Client: The target is a DUF2795 domain-containing protein from unclassified Chloroflexota.

Target sequence: MPLALRQAVQEMQANASAREFLETLDYPVSKPDILANAGEASLADSVQEALTKLPDREYESPEDVAEGLKTVA

Starting nanobody sequence: QVQLVESGGGLVQAGGSLTLSCVASGRSFILKSMGWFRQAPGKEREFVAAITSSDGTTNYADSVKGRFTISRDDAKNTVYLQMNSLKPEETAVYYCAARGIIVRVFTVSSAKYWGQGTQVTVSS

Predicted complex (target, then binder):
């Protein structure tokens, strides 16, 4: 595969894994608990790094986490 | 839904031993955080012990460390609390509690599923 295509596939897989992970959590869930479960889920390093930047609060849904991630981008 | 059913409570003399069991039933997923809490009359429910399925990490309240042992049998969806060298002040209703994910600190607020409780009475 060309390098650019391989990078695009890897980014798509990382985003799909992140979405799937967020949907498996029991809500409400705190940032520390999100991080604990992310470490077990074999998420890409970039996804785990992004999660560390979440505001330190409770999250009510996968959408709430996604909004939290946008506030730190 | 998940149901938690405790058993093994009863009357025991101070210095004695007792084993509590908690059987989980209902949904067919693994409960990743399970533990025990207790509530004496007129007091708040307090943490006793917790165990995770991911690595078997255990945590104990300082007051029971060295005397109580939590364990689990995932094949039976059961968690146990072995209580040794029991003291009269440990008279309480003991509750099994669980959460479907790993929680870093297992507290009353982080638990999601609760049993009905089992009475433990330690006589002097």
């Amino acid at each position: 595969m060309p390098l650019a295509l391989r990078q695009a596939v890897q980014e798509m897989q990382a985003n799909a894994s992140a979405r799937e992970f967020l949907e498996t959590l029991d809500y409400p869930v705190s940032k520390p608990d999100i991080l604990a479960n992310a470490g077990e889920a074999s998420l890409a390093d970039s996804v785990q790094e992004a999660l560390t930047k979440l505001p330190d609060r409770e999250y009510e849904s996968p959408e709430d986490v996604a909004e939290g991630l946008k506030t730190v981008a | 839904q998940v149901q938690l059913v405790e058993s093994g409570g009863g009357l025991v003399q101070a210095g004695g031993s007792l084993t509590l069991s908690c059987v989980a039933s209902g949904r067919s997923f693994i409960l990743k955080s399970m533990g025990w809490f207790r509530q004496a009359p007129g007091k708040e429910r307090e943490f006793v012990a917790a165990i995770t399925s991911s690595d078997g990490t255990t945590n104990y309240a300082d007051s029971v460390k060295g005397r109580f042992t939590i364990s689990r049998d995932d094949a039976k969806n059961t968690v146990y609390l072995q209580m040794n060298s029991l003291k009269p002040e440990e008279t309480a209703v003991y509750y099994c509690a669980a959460r479907g994910i790993i929680v870093r600190v297992f507290t009353v607020s982080s638990a999601k599923y609760w049993g009905q409780g089992t009475q433990v009475t330690v006589s002097s």

Consultant: The structures and effects I describe come from a prediction model rather than measurement, and real binding may differ.

Client: Numbering each chain sequentially, what happens to binding if we go with Arg99 to His in the nanobody's CDR3?

Consultant: It is predicted to get weaker. Arg99 forms a salt bridge with Asp26 in a target loop and hydrogen bonds to the backbone of Asp26 and Pro28. With His, the model cannot place the binder reliably. Histidine is shorter and mostly uncharged, so it probably cannot stand in for those interactions.

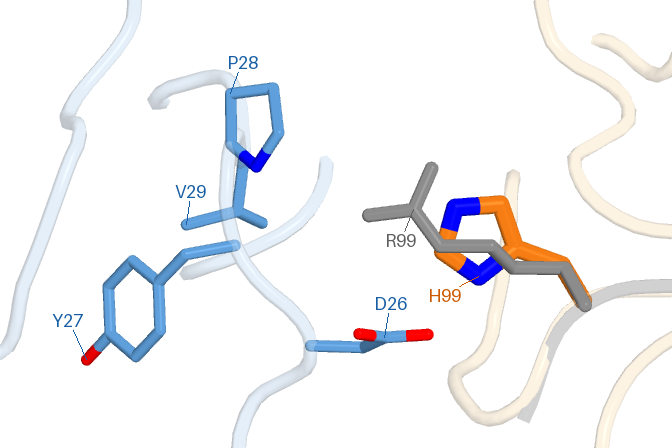
Arg99 to His beside target Asp26, Tyr27, Pro28 and Val29, with the old side chain gray, the new one orange and target residues blue. Each close-up shows one of several predicted models, with close polar atoms joined by dashes; the discussion ignores those that don't recur across predictions.

Client: Tell me what Gly100 to Pro plus Ile101 to Ala, both in CDR3, does to affinity.

Consultant: It lowers predicted affinity. In the baseline, Gly100 grazes the target's Asp26, while Ile101 rests against Leu25 and Asp26. The mutant has no dependable binding mode. Proline restricts the backbone and alanine removes hydrophobic surface, so either could be responsible.

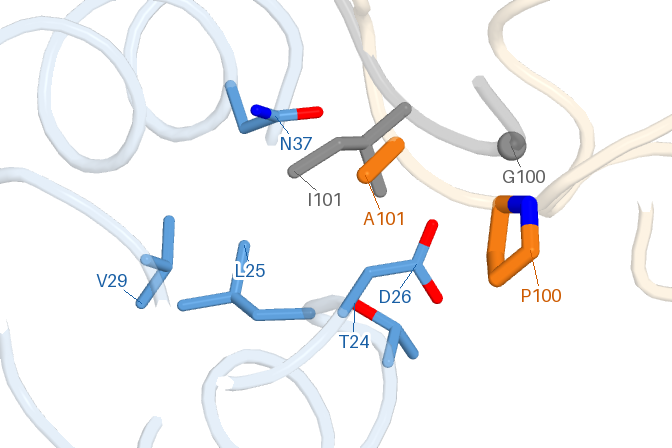
Gly100 to Pro and Ile101 to Ala near target Leu25, Asp26 and Val29.

Client: Does Ile101 to Val on its own impair binding?

Consultant: Yes, binding is expected to suffer. Valine is just one carbon smaller, yet the complex becomes too uncertain to read. I infer that the fit against the target's Leu25 and Asp26 depends on isoleucine's full shape.

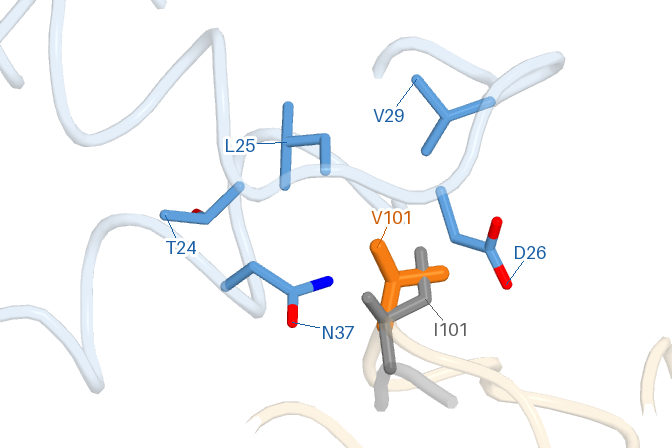
Ile101 to Val near target Leu25, Asp26 and Val29.

Client: Is binding lower or higher after Ser54 to His in CDR2?

Consultant: Neither; it is predicted to be essentially the same. Ser54 only brushes Glu40 on a target helix, and the larger histidine lies against it. That added contact brings no clear benefit, so the baseline keeps serine.

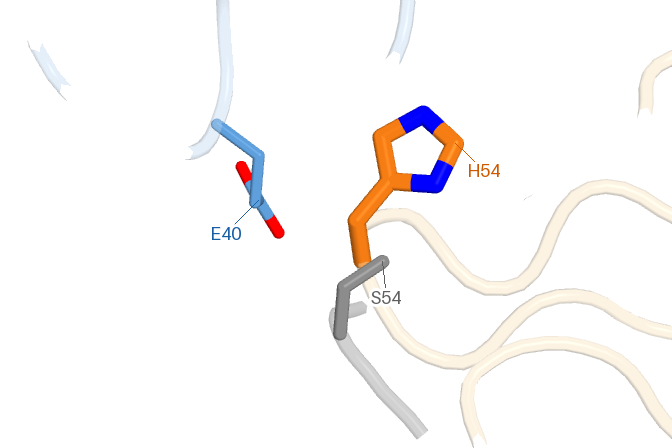
Ser54 to His beside target Glu40.

Client: What happens if we go with Arg104 to Ser in CDR3?

Consultant: Predicted binding is roughly unchanged. Arg104 leans on Pro32 in the target helix, and its backbone hydrogen bonds to Asp33. Serine gives up the Pro32 contact but keeps the backbone bond and adds a side-chain hydrogen bond to Asp33. The exchange may simply balance out, and the baseline stays as it is.

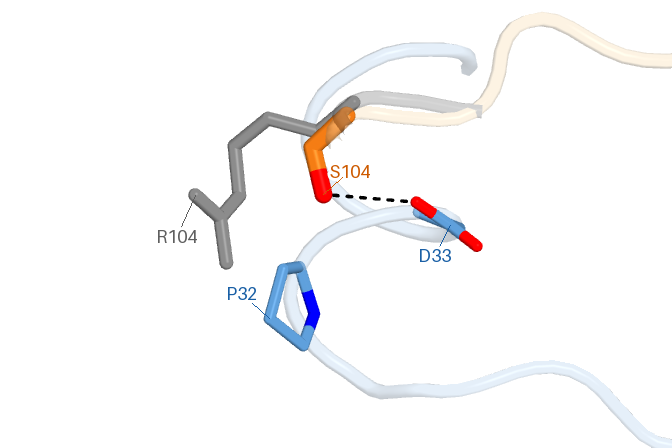
Arg104 to Ser beside target Pro32 and Asp33.

Client: Tell me what Ile101 to Pro does to affinity.

Consultant: The model expects it to fall. Isoleucine's contact with the target's Leu25 and Asp26 gives way to an unresolved arrangement. Proline has less reach and constrains the loop, which fits the idea that this spot needs a particular shape.

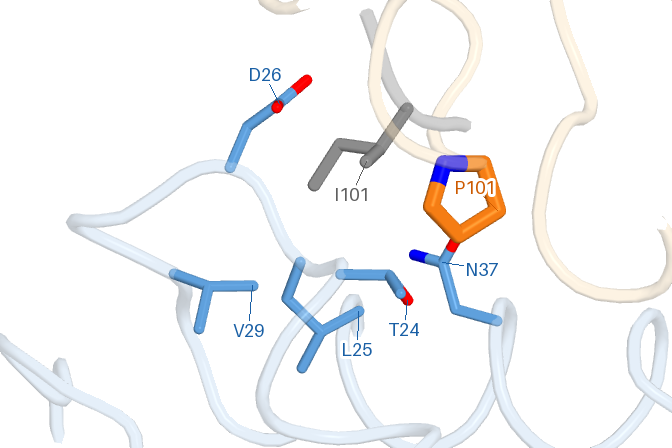
Ile101 to Pro near target Leu25, Asp26 and Val29.

Client: Does Lys32 to Leu in CDR1, together with Ser54 to Pro, impair binding?

Consultant: Yes, in the prediction, and the mutant has no reliable placement. The binder's Lys32 makes no consistent contact in the baseline, and Ser54 hardly meets the target's Glu40, so contacts explain little. Losing a positive charge near an acidic surface could matter, as could stiffening CDR2.

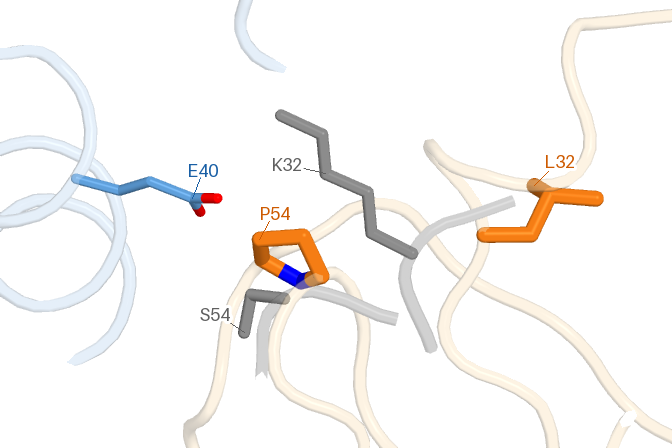
Lys32 to Leu and Ser54 to Pro, overlaid on the baseline pose near target Glu40.

Client: Is binding lower or higher after Ile101 to Leu with Ile102 to Arg, both in CDR3?

Consultant: Lower, as modelled, with no trustworthy pose. In the baseline, Ile101 meets the target loop, while Ile102 lies against Glu40 and hydrogen bonds through its backbone to Asn37. Leucine branches differently, and arginine puts a long, charged group in place of a compact hydrophobic one. Either might spoil the fit, even with an acidic partner nearby.

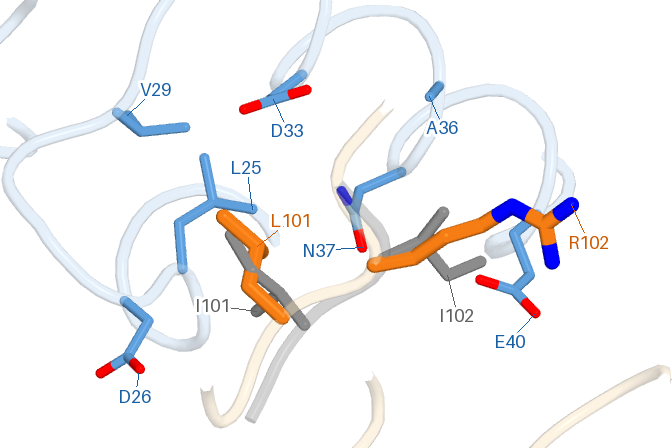
Ile101 to Leu and Ile102 to Arg near target Leu25, Asp26, Asn37 and Glu40.

Client: What happens to binding with Arg104 to Asn?

Consultant: It is predicted to stay about level, so the baseline stands. The pose is uncertain, though, and I cannot say whether the contacts with the target's Pro32 and Asp33 survive. Taken with the serine mutant, this tentatively suggests that arginine's charge is dispensable here.

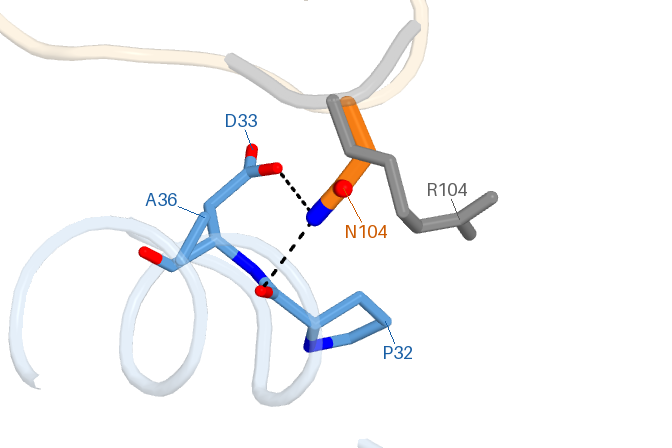
Arg104 to Asn near target Pro32, Asp33 and Ala36.

Client: Tell me what Ile101 to Pro combined with Arg104 to Pro does to affinity.

Consultant: It lowers the computed affinity and leaves the binder's position unsettled. Proline has no backbone NH, so at 104 it could forfeit the hydrogen bond to the target's Asp33. But Pro101 is already unfavorable alone, so I cannot tell what Pro104 adds.

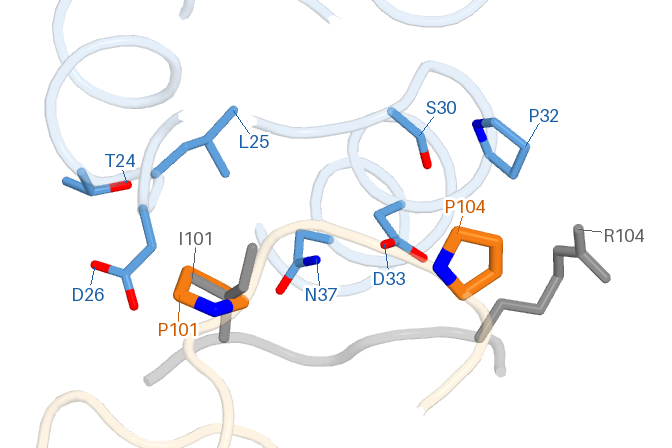
Ile101 to Pro and Arg104 to Pro, overlaid on the baseline pose near target Leu25, Asp26, Pro32 and Asp33.

Client: Does Arg104 to Val plus Lys112 to Arg, both in CDR3, impair binding?

Consultant: No, it improves predicted binding, and this mutant becomes the baseline. Val104 keeps both the contact with the target's Pro32 and the backbone bond to Asp33. Where Lys112 only skims Asp26 and Tyr27, Arg112 forms a salt bridge with Asp26. A compact hydrophobic group plausibly suits the proline ring, and arginine's broad charged tip suits a carboxylate, but neither mutation can be credited separately.

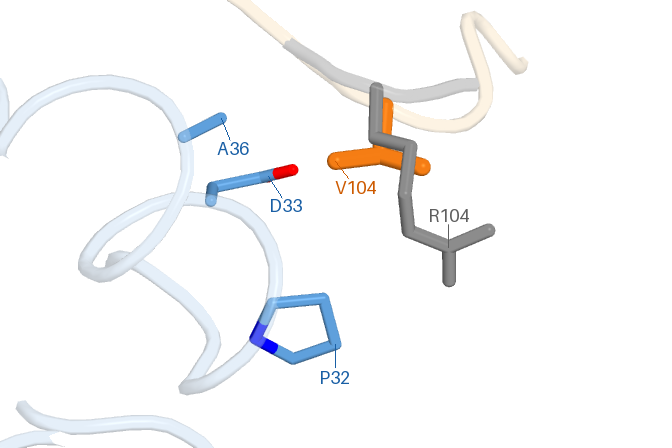
Arg104 to Val beside target Pro32, Asp33 and Ala36.

Client: Is binding lower or higher after Ser54 to His with Val104 to Tyr?

Consultant: Lower, by prediction. His54 lies against the target's Glu40 and hydrogen bonds to it, while Tyr104 retains valine's contacts with Pro32 and Asp33, so the contacts do not explain the drop. His54 is neutral in the starting design, which makes tyrosine's bulk a suspect, though this pair cannot establish that.

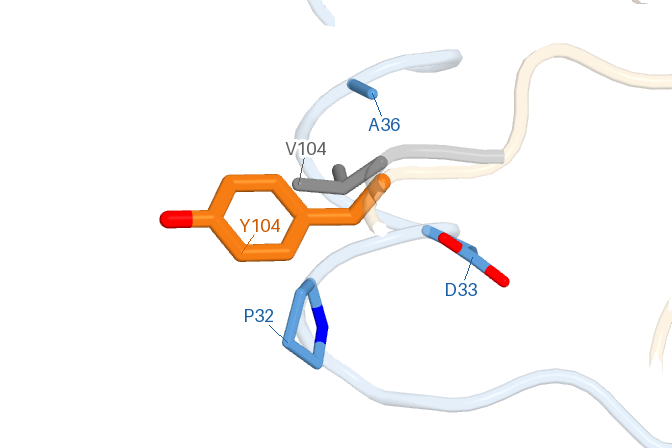
Val104 to Tyr beside target Pro32, Asp33 and Ala36.

Client: What happens if we go with Ser54 to Asp?

Consultant: Predicted binding gets much weaker, and no convincing pose remains. Serine sits at the edge of the target's Glu40, so aspartate would bring two negative charges together. Repulsion is the likely reason, and it fits the tolerance for a mostly neutral histidine here.

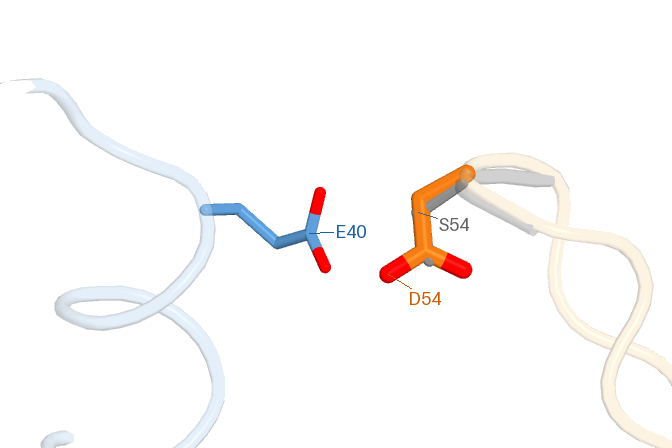
Ser54 to Asp, overlaid on the baseline pose near target Glu40.

Client: Tell me what Arg99 to Phe does to affinity.

Consultant: It cuts predicted affinity sharply, and the model no longer finds a credible complex. Arg99 lies against the target's Asp26, pairs with its charge and donates hydrogen bonds to the backbone of Asp26 and Pro28. Phenylalanine offers bulk but neither charge nor side-chain donors, which probably leaves those polar groups without a partner.

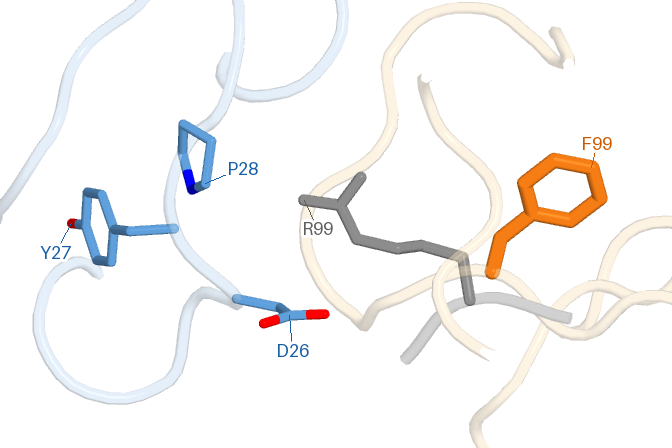
Arg99 to Phe, overlaid on the baseline pose near target Asp26, Tyr27 and Pro28.

Client: Does Arg99 to Lys impair binding?

Consultant: Yes, it is expected to. Lysine keeps the contact with the target's Asp26 and the hydrogen bonds to the loop backbone, but loses the salt bridge. Nearby, Gly100 gains a backbone hydrogen bond to Asp26, and Ile101 takes over from Ile102 in resting against Asn37. Positive charge alone seems insufficient: arginine's forked tip can apparently reach the backbone and the carboxylate at once.

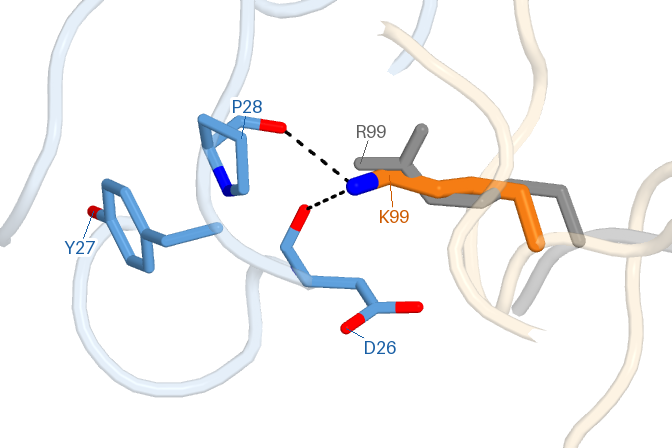
Arg99 to Lys beside target Asp26, Tyr27 and Pro28.

Client: Is binding lower or higher after Gly100 to Glu?

Consultant: Higher in the prediction, making this the new baseline. Glycine's faint contact with the target's Asp26 disappears, and glutamate finds no steady partner. Elsewhere, the binder's Lys32 gains a salt bridge with the target's Glu40. The benefit may be indirect, perhaps because replacing flexible glycine changes how CDR3 sits.

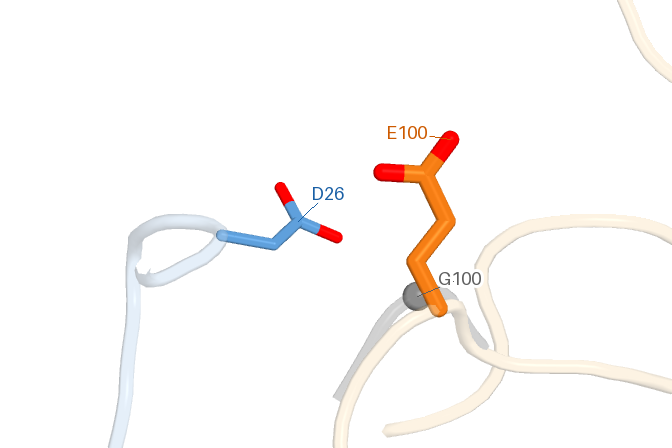
Gly100 to Glu near target Asp26.

Client: What happens to binding if we then go with Glu100 to Ser?

Consultant: It is predicted to improve, so serine is carried forward. Where glutamate has no lasting contact, serine lightly touches the target's Asp26, which is too little to explain the gain. It may keep the advantage of a backbone less flexible than glycine's while removing a negative charge near that aspartate.

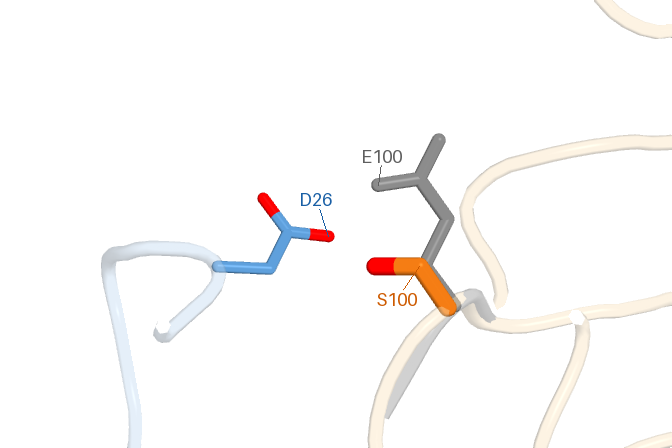
Glu100 to Ser near target Asp26.

Client: Which design comes out best overall?

Consultant: The one carrying Gly100 to Ser, Arg104 to Val and Lys112 to Arg. It is predicted to bind far better than the starting nanobody, with moderate confidence in the modelled interface.

Final sequence: QVQLVESGGGLVQAGGSLTLSCVASGRSFILKSMGWFRQAPGKEREFVAAITSSDGTTNYADSVKGRFTISRDDAKNTVYLQMNSLKPEETAVYYCAARSIIVVVFTVSSARYWGQGTQVTVSS

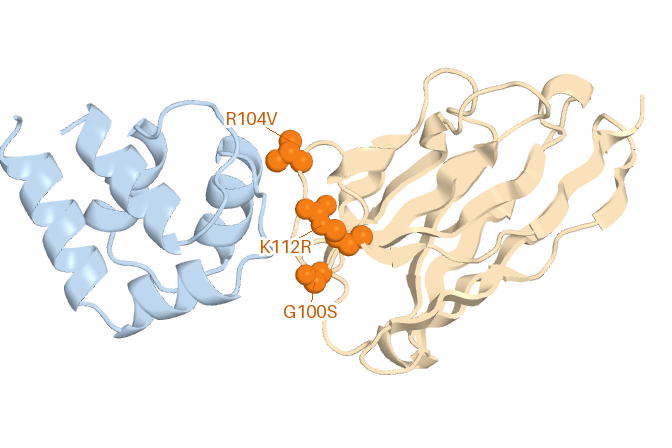
The whole final complex, with the target pale blue, the binder pale orange and side chains that differ from the start shown as orange spheres.

Client: So what does this target want from a binder?

Consultant: The predictions favor arginines facing the target loop around Asp26. In the final design, the binder's Arg99 and Arg112 both form salt bridges with that aspartate and hydrogen bond to the backbone of Pro28. Arg99 has the firmer evidence, since His, Phe and Lys all fare worse.

They also favor a run of branched hydrophobic residues in CDR3. Ile101 fits against the target's Leu25, Asp26 and Val29, and even valine falls short there. Along the target helix, Ile102 covers Ala36, Asn37 and Glu40, Val103 meets Asp33, and Val104 meets Pro32. The backbone at 102 and 104 adds hydrogen bonds to Asn37 and Asp33. Position 104 looks fairly tolerant, and small, neutral serine does best of the residues tried at 100.

Around the target's Glu40, the modelled partners are positive or neutral and polar: the binder's Lys32 supplies a salt bridge and Ser54 a hydrogen bond. The predictions argue against an acidic residue at 54, replacing Arg99 or shrinking Ile101. Proline in these binding loops also calls for caution, as every mutant that introduces one is predicted to bind less well, though only Pro101 appears on its own.